The binder covers a surface of the bacterial toxin RelE formed by an exposed β-strand edge near the N-terminus and the helices that follow it, with the C-terminal tail alongside. Here backbone hydrogen-bonding groups lie next to nonpolar patches bordered by charged side chains.

Target sequence: MSYKVITLSYFDKQAKRLVKKYPSLKQELISLIESLQNNPTQGVGIGNNCFKIRIAIASKGKGKRGGARIISHVHIDKEKVYLLSMYDKAEQENISDLQIKALLNLIH

Starting 78-residue minibinder: DPQESNGYTLAFWLAIEKGNDKKLAARIFRRAVEKGIEPEEIKQVIETLKKILKKGKNPKLARKVIRMWEKRLKELEQ

Structure prediction before any mutation:
């Protein structure tokens, strides 16, 4: 049994911008989309069946600025994993609970 | 209102429009077939690729991948 990976248009816009800025993210993001189908709960749980997934940005060098973060939501009943947001840790320290809730309200 | 898309549409957009990456596009196709991509998902990918083709970005690769997916769709509809 595998999950379907769904992306919100909000996520797509963020992903496209970051991949333009950091081309190494392209293969990491594609690999994540592929692996989530069989491993939907990757990352650290942050409540509301949401997870924070860390992705390295190879072109920035090692670890000093962190990498990108992806926020996911796993919908068990529908067997779908939603990609809600993607951000560069250097540009945005965290995502607020209010923003996560707003994104979750867009899922039907 | 935000729209939802299957993840393969973003994956092919990244491989073709941003990178003209033949090897990556081939990998995504093979993995999607292995994972049992459904006809509805294939149709969404084809629509995305047609939009890329209309923009004139990397048309040779986009057309090739469209043909590959159209062939697969016909196989599944038998």
């Amino acid at each position: 049994m595998s999950y379907k990976v769904i992306t919100l248009s909000y996520f797509d816009k963020q992903a496209k911008r970051l991949v333009k800025k950091y081309p190494s993210l392209k293969q990491e993001l594609i690999s994540l989309i592929e692996s989530l189908q069989n491993n939907p709960t990757q990352g650290v749980g942050i409540g509301n069946n949401c997870f924070k997934i860390r992705i390295a940005i190879a072109s920035k060098g090692k670890g000093k600025r962190g990498g990108a973060r992806i926020i996911s939501h796993v919908h068990i009943d529908k067997e779908k994993v939603y990609l809600l947001s993607m951000y560069d840790k250097a540009e945005q320290e965290n995502i607020s609970d209010l923003q996560i809730k707003a994104l979750l309200n867009l899922i039907h | 209102d935000p729209q939802e898309s299957n993840g393969y549409t973003l994956a092919f957009w990244l491989a073709i429009e941003k990178g003209n990456d033949k090897k990556l596009a081939a990998r995504i196709f093979r993995r999607a077939v292995e994972k049992g991509i459904e006809p509805e998902e294939i149709k969404q990918v084809i629509e995305t690729l047609k939009k890329i083709l209309k923009k004139g970005k990397n048309p040779k690769l986009a057309r090739k991948v469209i043909r590959m997916w159209e062939k697969r769709l016909k196989e599944l509809e038998q």

The binder lays a short strand along that edge and sets its first two helices against the target's helices. However plausible, the structures and binding effects described here are all computed, not measured.

## Candidate 1: E4M

E4M leaves predicted affinity essentially unchanged. The glutamate, in the binder's strand, rests against target I6, whereas methionine also reaches L8 and Y82. A flexible nonpolar chain suits these neighbors, but the wider contact brings no evident gain, and the starting design is kept.

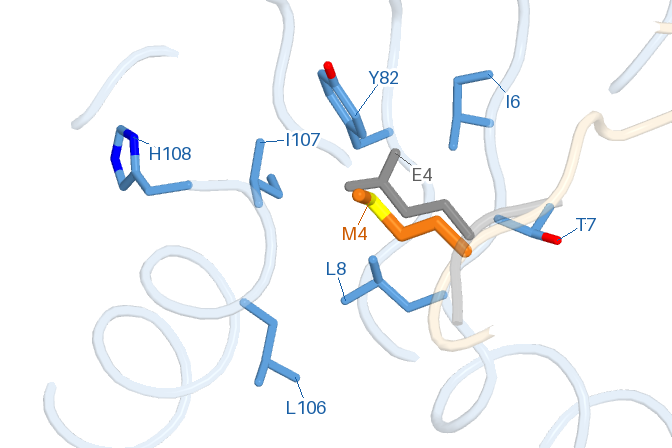
Binder mutation E4M near target I6, L8 and Y82, with the old side chain in gray, the new one in orange and target residues in blue. Here and below, any dashes link polar atoms that lie close in one sampled model; the text counts only contacts that most of the models share.

## Candidate 2: E4D+S5K+L14V+G36P

With E4D+S5K+L14V+G36P, the modelled interaction gets much weaker. In the binder's strand, D4 keeps target I6 and adds H108, while K5 preserves the backbone hydrogen bond to T7. Loop position 36 still only grazes target K4, but binder E38 loses its salt bridge to that lysine. In the first helix, shortening L14 to valine gives up target L29. Poorer filling of this nonpolar patch may contribute, though no mutation is isolated.

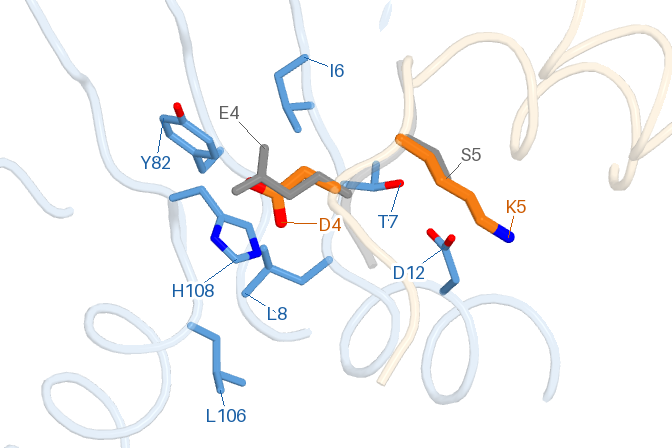
Binder E4D and S5K beside target I6, T7 and H108.

## Candidate 3: Y8F

Y8F is predicted to impair binding. Tyrosine in the binder's first helix hydrogen-bonds to target Q37, and phenylalanine, lacking the hydroxyl, merely leans against it. Binder E41 also loses close contact with target K4. Either loss could matter in this setting.

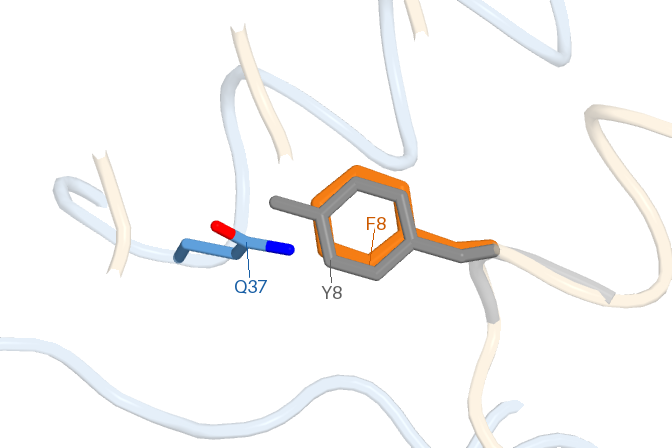
Binder Y8F next to target Q37.

## Candidate 4: Y8E+D21S+E38Y+E41T

Predicted affinity is far lower for Y8E+D21S+E38Y+E41T. The original binder residues all make polar contacts: Y8 with target Q37, D21 with K26, and E38 and E41 with K4. Removing the acidic partners of both lysines together may be costly, but the variant cannot be placed reliably on the target, so its new contacts are unknown.

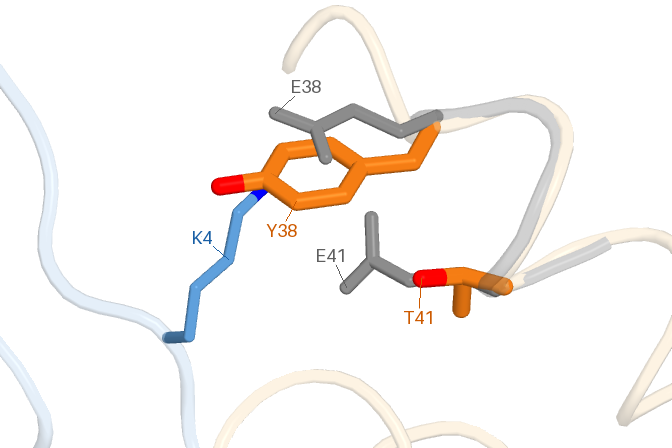
Binder E38Y and E41T near target K4, with the variant laid onto the earlier design's pose.

## Candidate 5: K18A

K18A is computed to be favorable and becomes the best design so far. The lysine, in the binder's first helix, only brushes target K20, and alanine just as lightly meets V19. Binder L14 loses contact with target K26. These contacts do not explain the gain, although removing a positive charge near a lysine-rich surface could help, as could alanine's preference for helices.

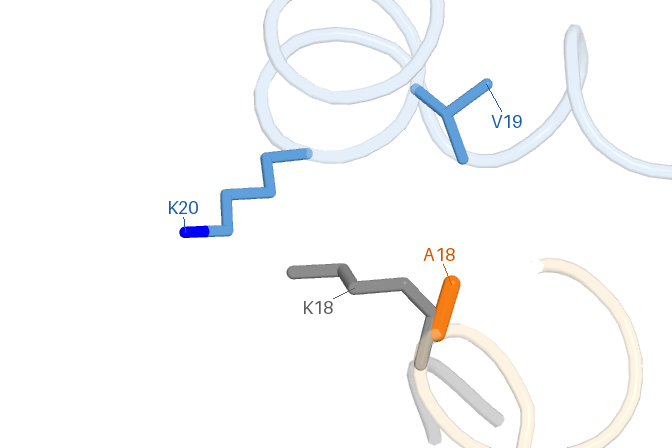
Binder K18A near target V19 and K20.

## Candidate 6: E4Q

Added to the K18A design, E4Q makes no appreciable difference to predicted affinity. Glutamine keeps the contact with target I6, extends to L8 and hydrogen-bonds to the backbone of L106. Its amide can donate a hydrogen bond where glutamate cannot, but that bond may only replace one with water. The mutation is not kept.

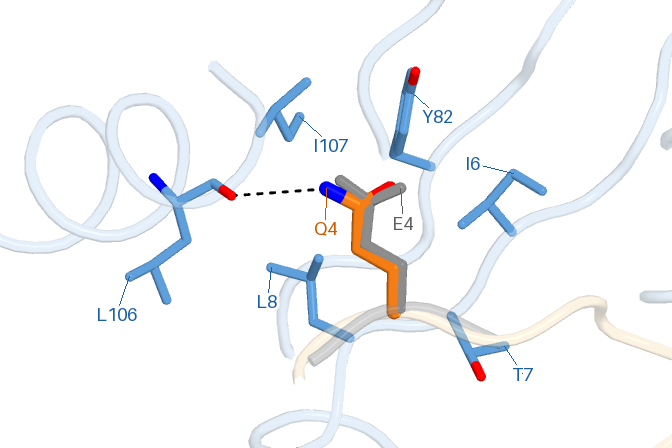
Binder E4Q among target I6, L8 and L106.

## Candidate 7: Q3F+S5V+L24I+R27M

The combination Q3F+S5V+L24I+R27M is predicted to impair binding severely. Binder positions 3 and 5 retain their backbone bonds to target S9 and T7, so the clearer losses lie around the second helix. I24 keeps target I30 but leaves K26, and binder D21 loses its salt bridge to K26. Uncharged M27 cannot replace arginine's salt bridge to target E34 and only skims I30. The lost charge pairing is a plausible cause, though untested alone.

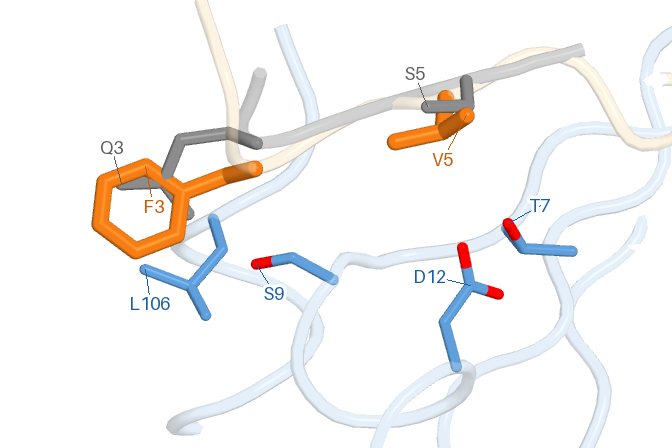
Binder S5V and Q3F beside target T7 and S9.

## Candidate 8: Q3I+E4W+S5W+W13E

Q3I+E4W+S5W+W13E is computed to be strongly unfavorable. Yet the strand pairing survives, I3 reaches target L8, and W5 hydrogen-bonds to S9. W4 spreads from target I6 across a patch including L8, Y82, L84 and I107. In the binder's first helix, E13 trades tryptophan's broad surface for a salt bridge to target K16, but also approaches the like-charged D12. Repulsion there, or strain from the bulky strand residues, may outweigh the added contacts.

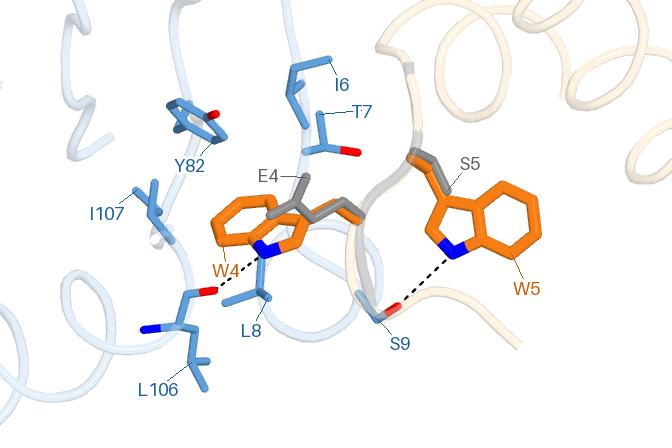
Binder E4W and S5W with target I6, T7, L8, S9, Y82 and I107.

## Candidate 9: Q3I

On its own, Q3I leaves the modelled interaction about as strong as before and is not retained. Either residue at this binder loop position bonds to target S9 through the backbone, which needs no particular side chain. Q3I alone is therefore unlikely to explain the previous result.

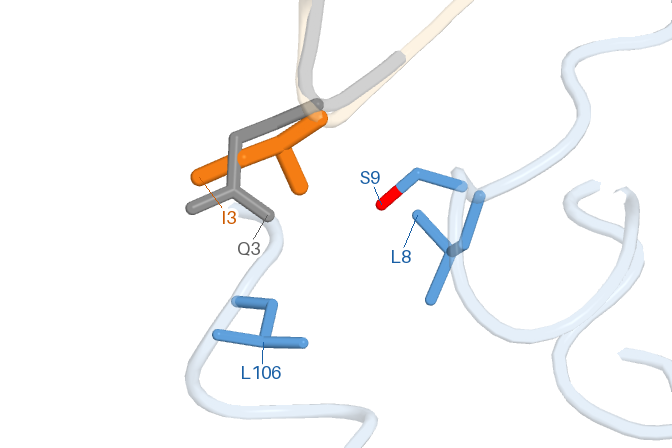
Binder Q3I near target L8 and S9.

## Candidate 10: E4M+S5K+I28V+R31N

For E4M+S5K+I28V+R31N, predicted affinity is higher, and all four mutations join K18A in the best design so far. M4 extends from target I6 to L8, Y82 and I107, while K5 keeps the backbone bond to T7. In the second helix, V28 maintains contact with target I30. R31 had only a marginal contact with target E34 in the K18A design, whereas N31 sits against it and hydrogen-bonds to Q37.

Elsewhere, binder W13 reaches target K20, L14 regains K26 and R27 bonds to S31, although the D21 salt bridge disappears. E4M was neutral in the starting design, and no single mutation can be credited here.

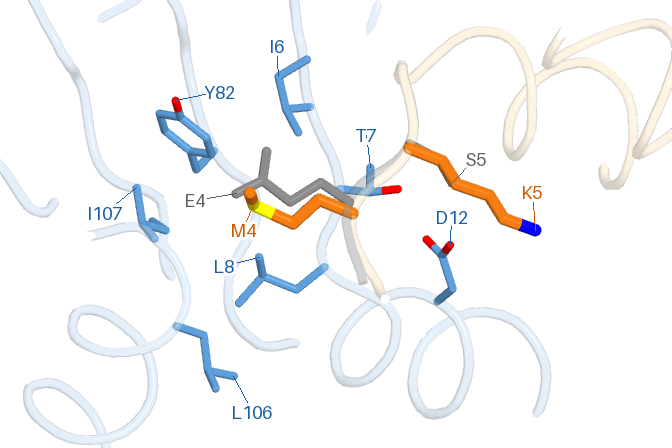
Binder E4M and S5K with target I6, T7, L8, D12, Y82 and I107.

## Candidate 11: M4V+W13Y+L14F+G19E

The modelled interaction becomes far weaker with M4V+W13Y+L14F+G19E. The shorter V4 loses target Y82 and I107. In the binder's first helix, Y13 holds target K16 but loses K20, and F14 shifts toward A15 and K16, abandoning I30. E19 forms a salt bridge with target K26, which glycine scarcely approached, but this does not rescue the combination. As with valine earlier, the replacement at 14 may fit the patch less well than leucine.

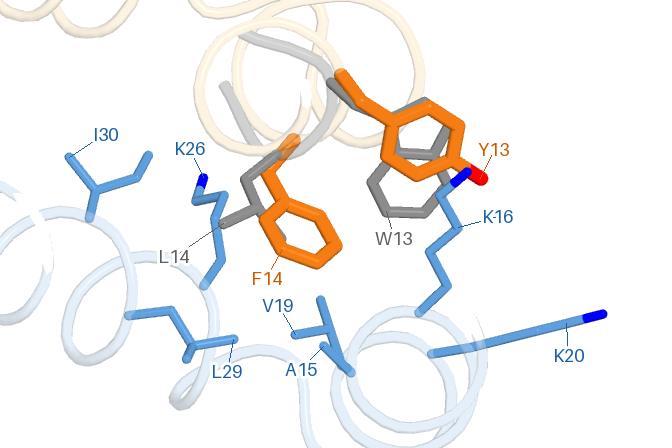
Binder L14F and W13Y among target A15, K16, V19, K20, K26, L29 and I30.

## Candidate 12: Q3P+A15L+L24A+G36K

Predicted affinity holds roughly steady with Q3P+A15L+L24A+G36K, which is not carried forward. P3 retains the backbone bond to target S9, and loop position 36 stays peripheral to K4. Shrinking binder L24 gives up target K26, Q27 and I30, while L15 in the first helix now reaches I30 properly. One leucine may be compensating for the other.

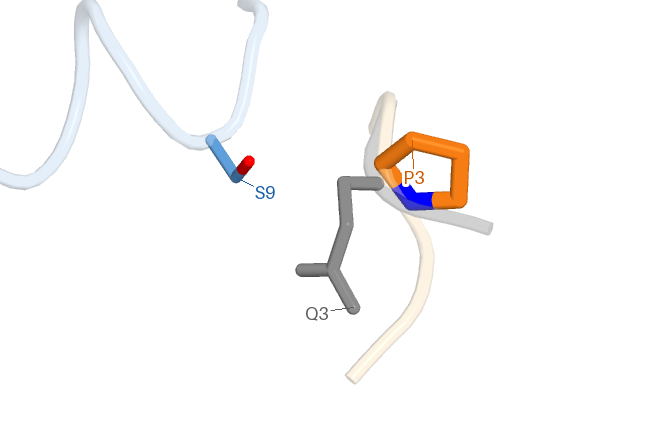
Binder Q3P next to target S9.

## Candidate 13: K5E+A18K+R27Q+N31R

K5E+A18K+R27Q+N31R lowers predicted affinity sharply. E5 keeps the backbone bond to target T7 but brings negative charge to the vicinity of D12, and A18K undoes an earlier favorable mutation. In the binder's second helix, Q27 loses arginine's links to target S31 and E34, while R31 touches E34 without bonding to Q37. Restored salt bridges from binder D21 and E38 do not make up the deficit, which could have several sources.

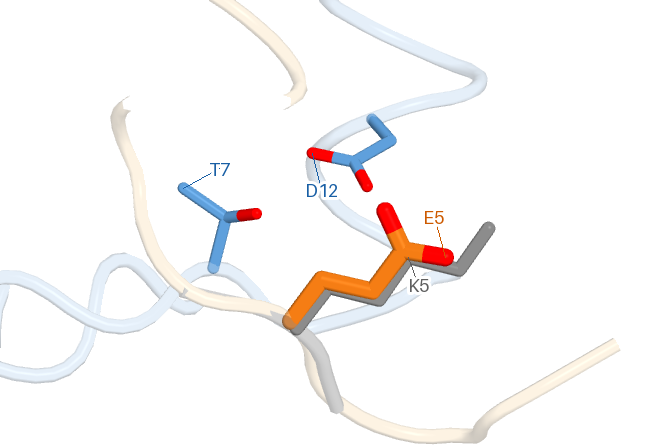
Binder K5E near target T7 and D12.

## Candidate 14: D1E+N6S+N31R+K35A

D1E+N6S+N31R+K35A is computed to be about neutral and is set aside. Binder position 1 stays clear of the target, and strand position 6 remains marginal. R31 exchanges the hydrogen bond to target Q37 for a salt bridge to E34, while A35 loses lysine's hold on Q37 and N38. New contacts, including binder D21 with target K26, may offset these losses.

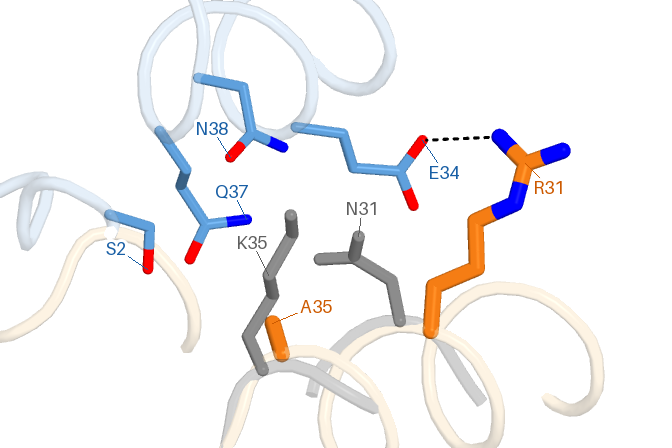
Binder K35A and N31R near target E34, Q37 and N38.

## Candidate 15: G7A

G7A is predicted neither to improve nor to impair binding appreciably. At the start of the binder's first helix, alanine preserves the backbone bond to target V5 and adds nonpolar contact with V5 and I33. There seems to be room for a methyl group but little reward, so glycine stays.

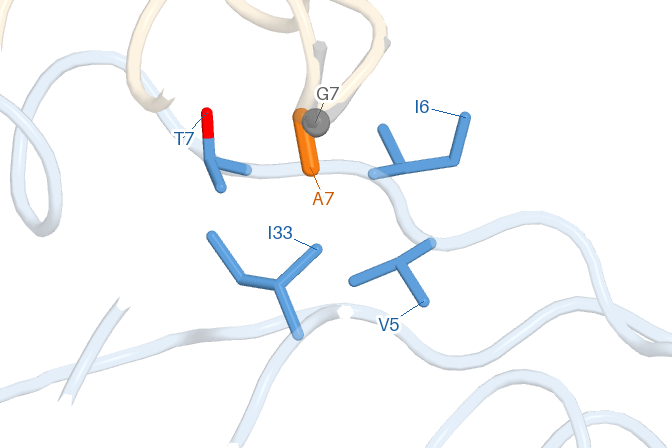
Binder G7A beside target V5 and I33.

## Candidate 16: L10A

With L10A, the modelled interaction scarcely changes in strength. Leucine in the binder's first helix lies against target F11 and K16, while alanine makes only glancing contacts with T7, D12 and I33. Binder D21 regains its salt bridge, but the contacts do not clearly explain why losing this nonpolar bulk is tolerated. Leucine is retained.

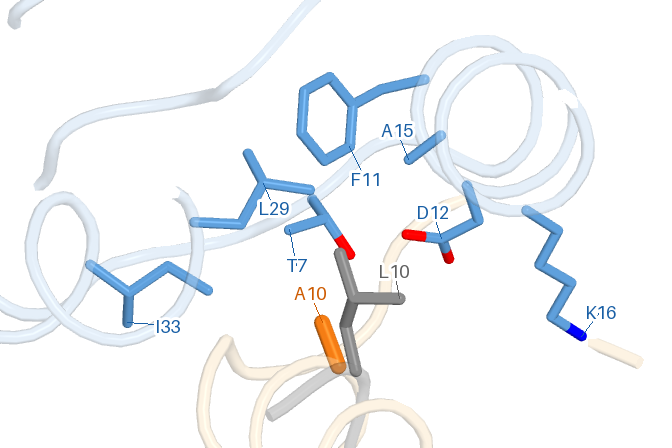
Binder L10A among target T7, F11, D12, K16 and I33.

## Candidate 17: Y8F

In the best design so far, Y8F leaves predicted affinity about level and is not adopted. The hydrogen bond to target Q37 again disappears, and the ring now hardly meets that residue. The contrast with the starting design suggests that context matters: binder N31 now also bonds to Q37, perhaps making the hydroxyl dispensable.

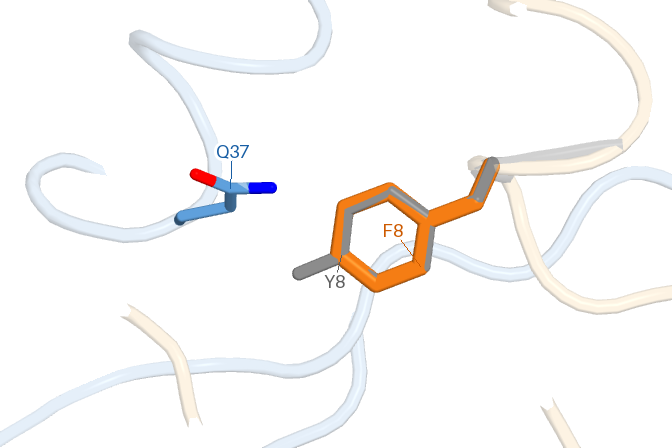
Binder Y8F beside target Q37.

## What the target wants

The best design overall is candidate 10, carrying E4M+S5K+K18A+I28V+R31N. Its predicted affinity is far higher than the starting design's, and its interface is modelled with confidence.

Final sequence: DPQMKNGYTLAFWLAIEAGNDKKLAARVFRNAVEKGIEPEEIKQVIETLKKILKKGKNPKLARKVIRMWEKRLKELEQ

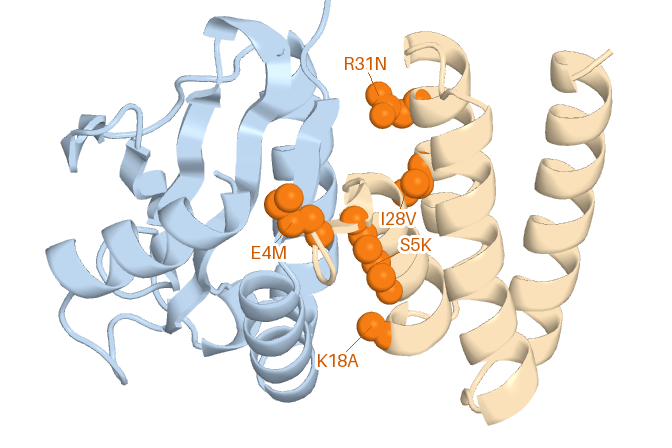
The final complex, with the target pale blue, the binder pale orange and side chains that differ from the start shown as orange spheres.

The predictions favor backbone pairing of binder positions 3, 5 and 7 with target S9, T7 and V5. Position 3 accepts varied side chains, and 7 takes glycine or alanine. Methionine at 4 fits the patch around target I6, L8 and Y82, though it offers no gain alone.

Along the helices, they favor alanine over lysine at binder 18, and support keeping W13 against target K16 and K20, L14 in the V19, L29 and I30 patch, and R27 opposite E34. Every replacement at 13, 14 or 27 accompanies a large predicted loss, although always alongside other mutations. Target I30 is covered by aliphatic side chains, here also binder L24 and V28, while binder position 10 tolerates alanine. At the rim, the models support a hydrogen-bond partner for target Q37, from binder Y8 or N31, and an acidic partner such as E41 for target K4.

The predictions caution against stripping several polar contacts at once, placing acidic residues near target D12, and adding bulk simply to enlarge the interface.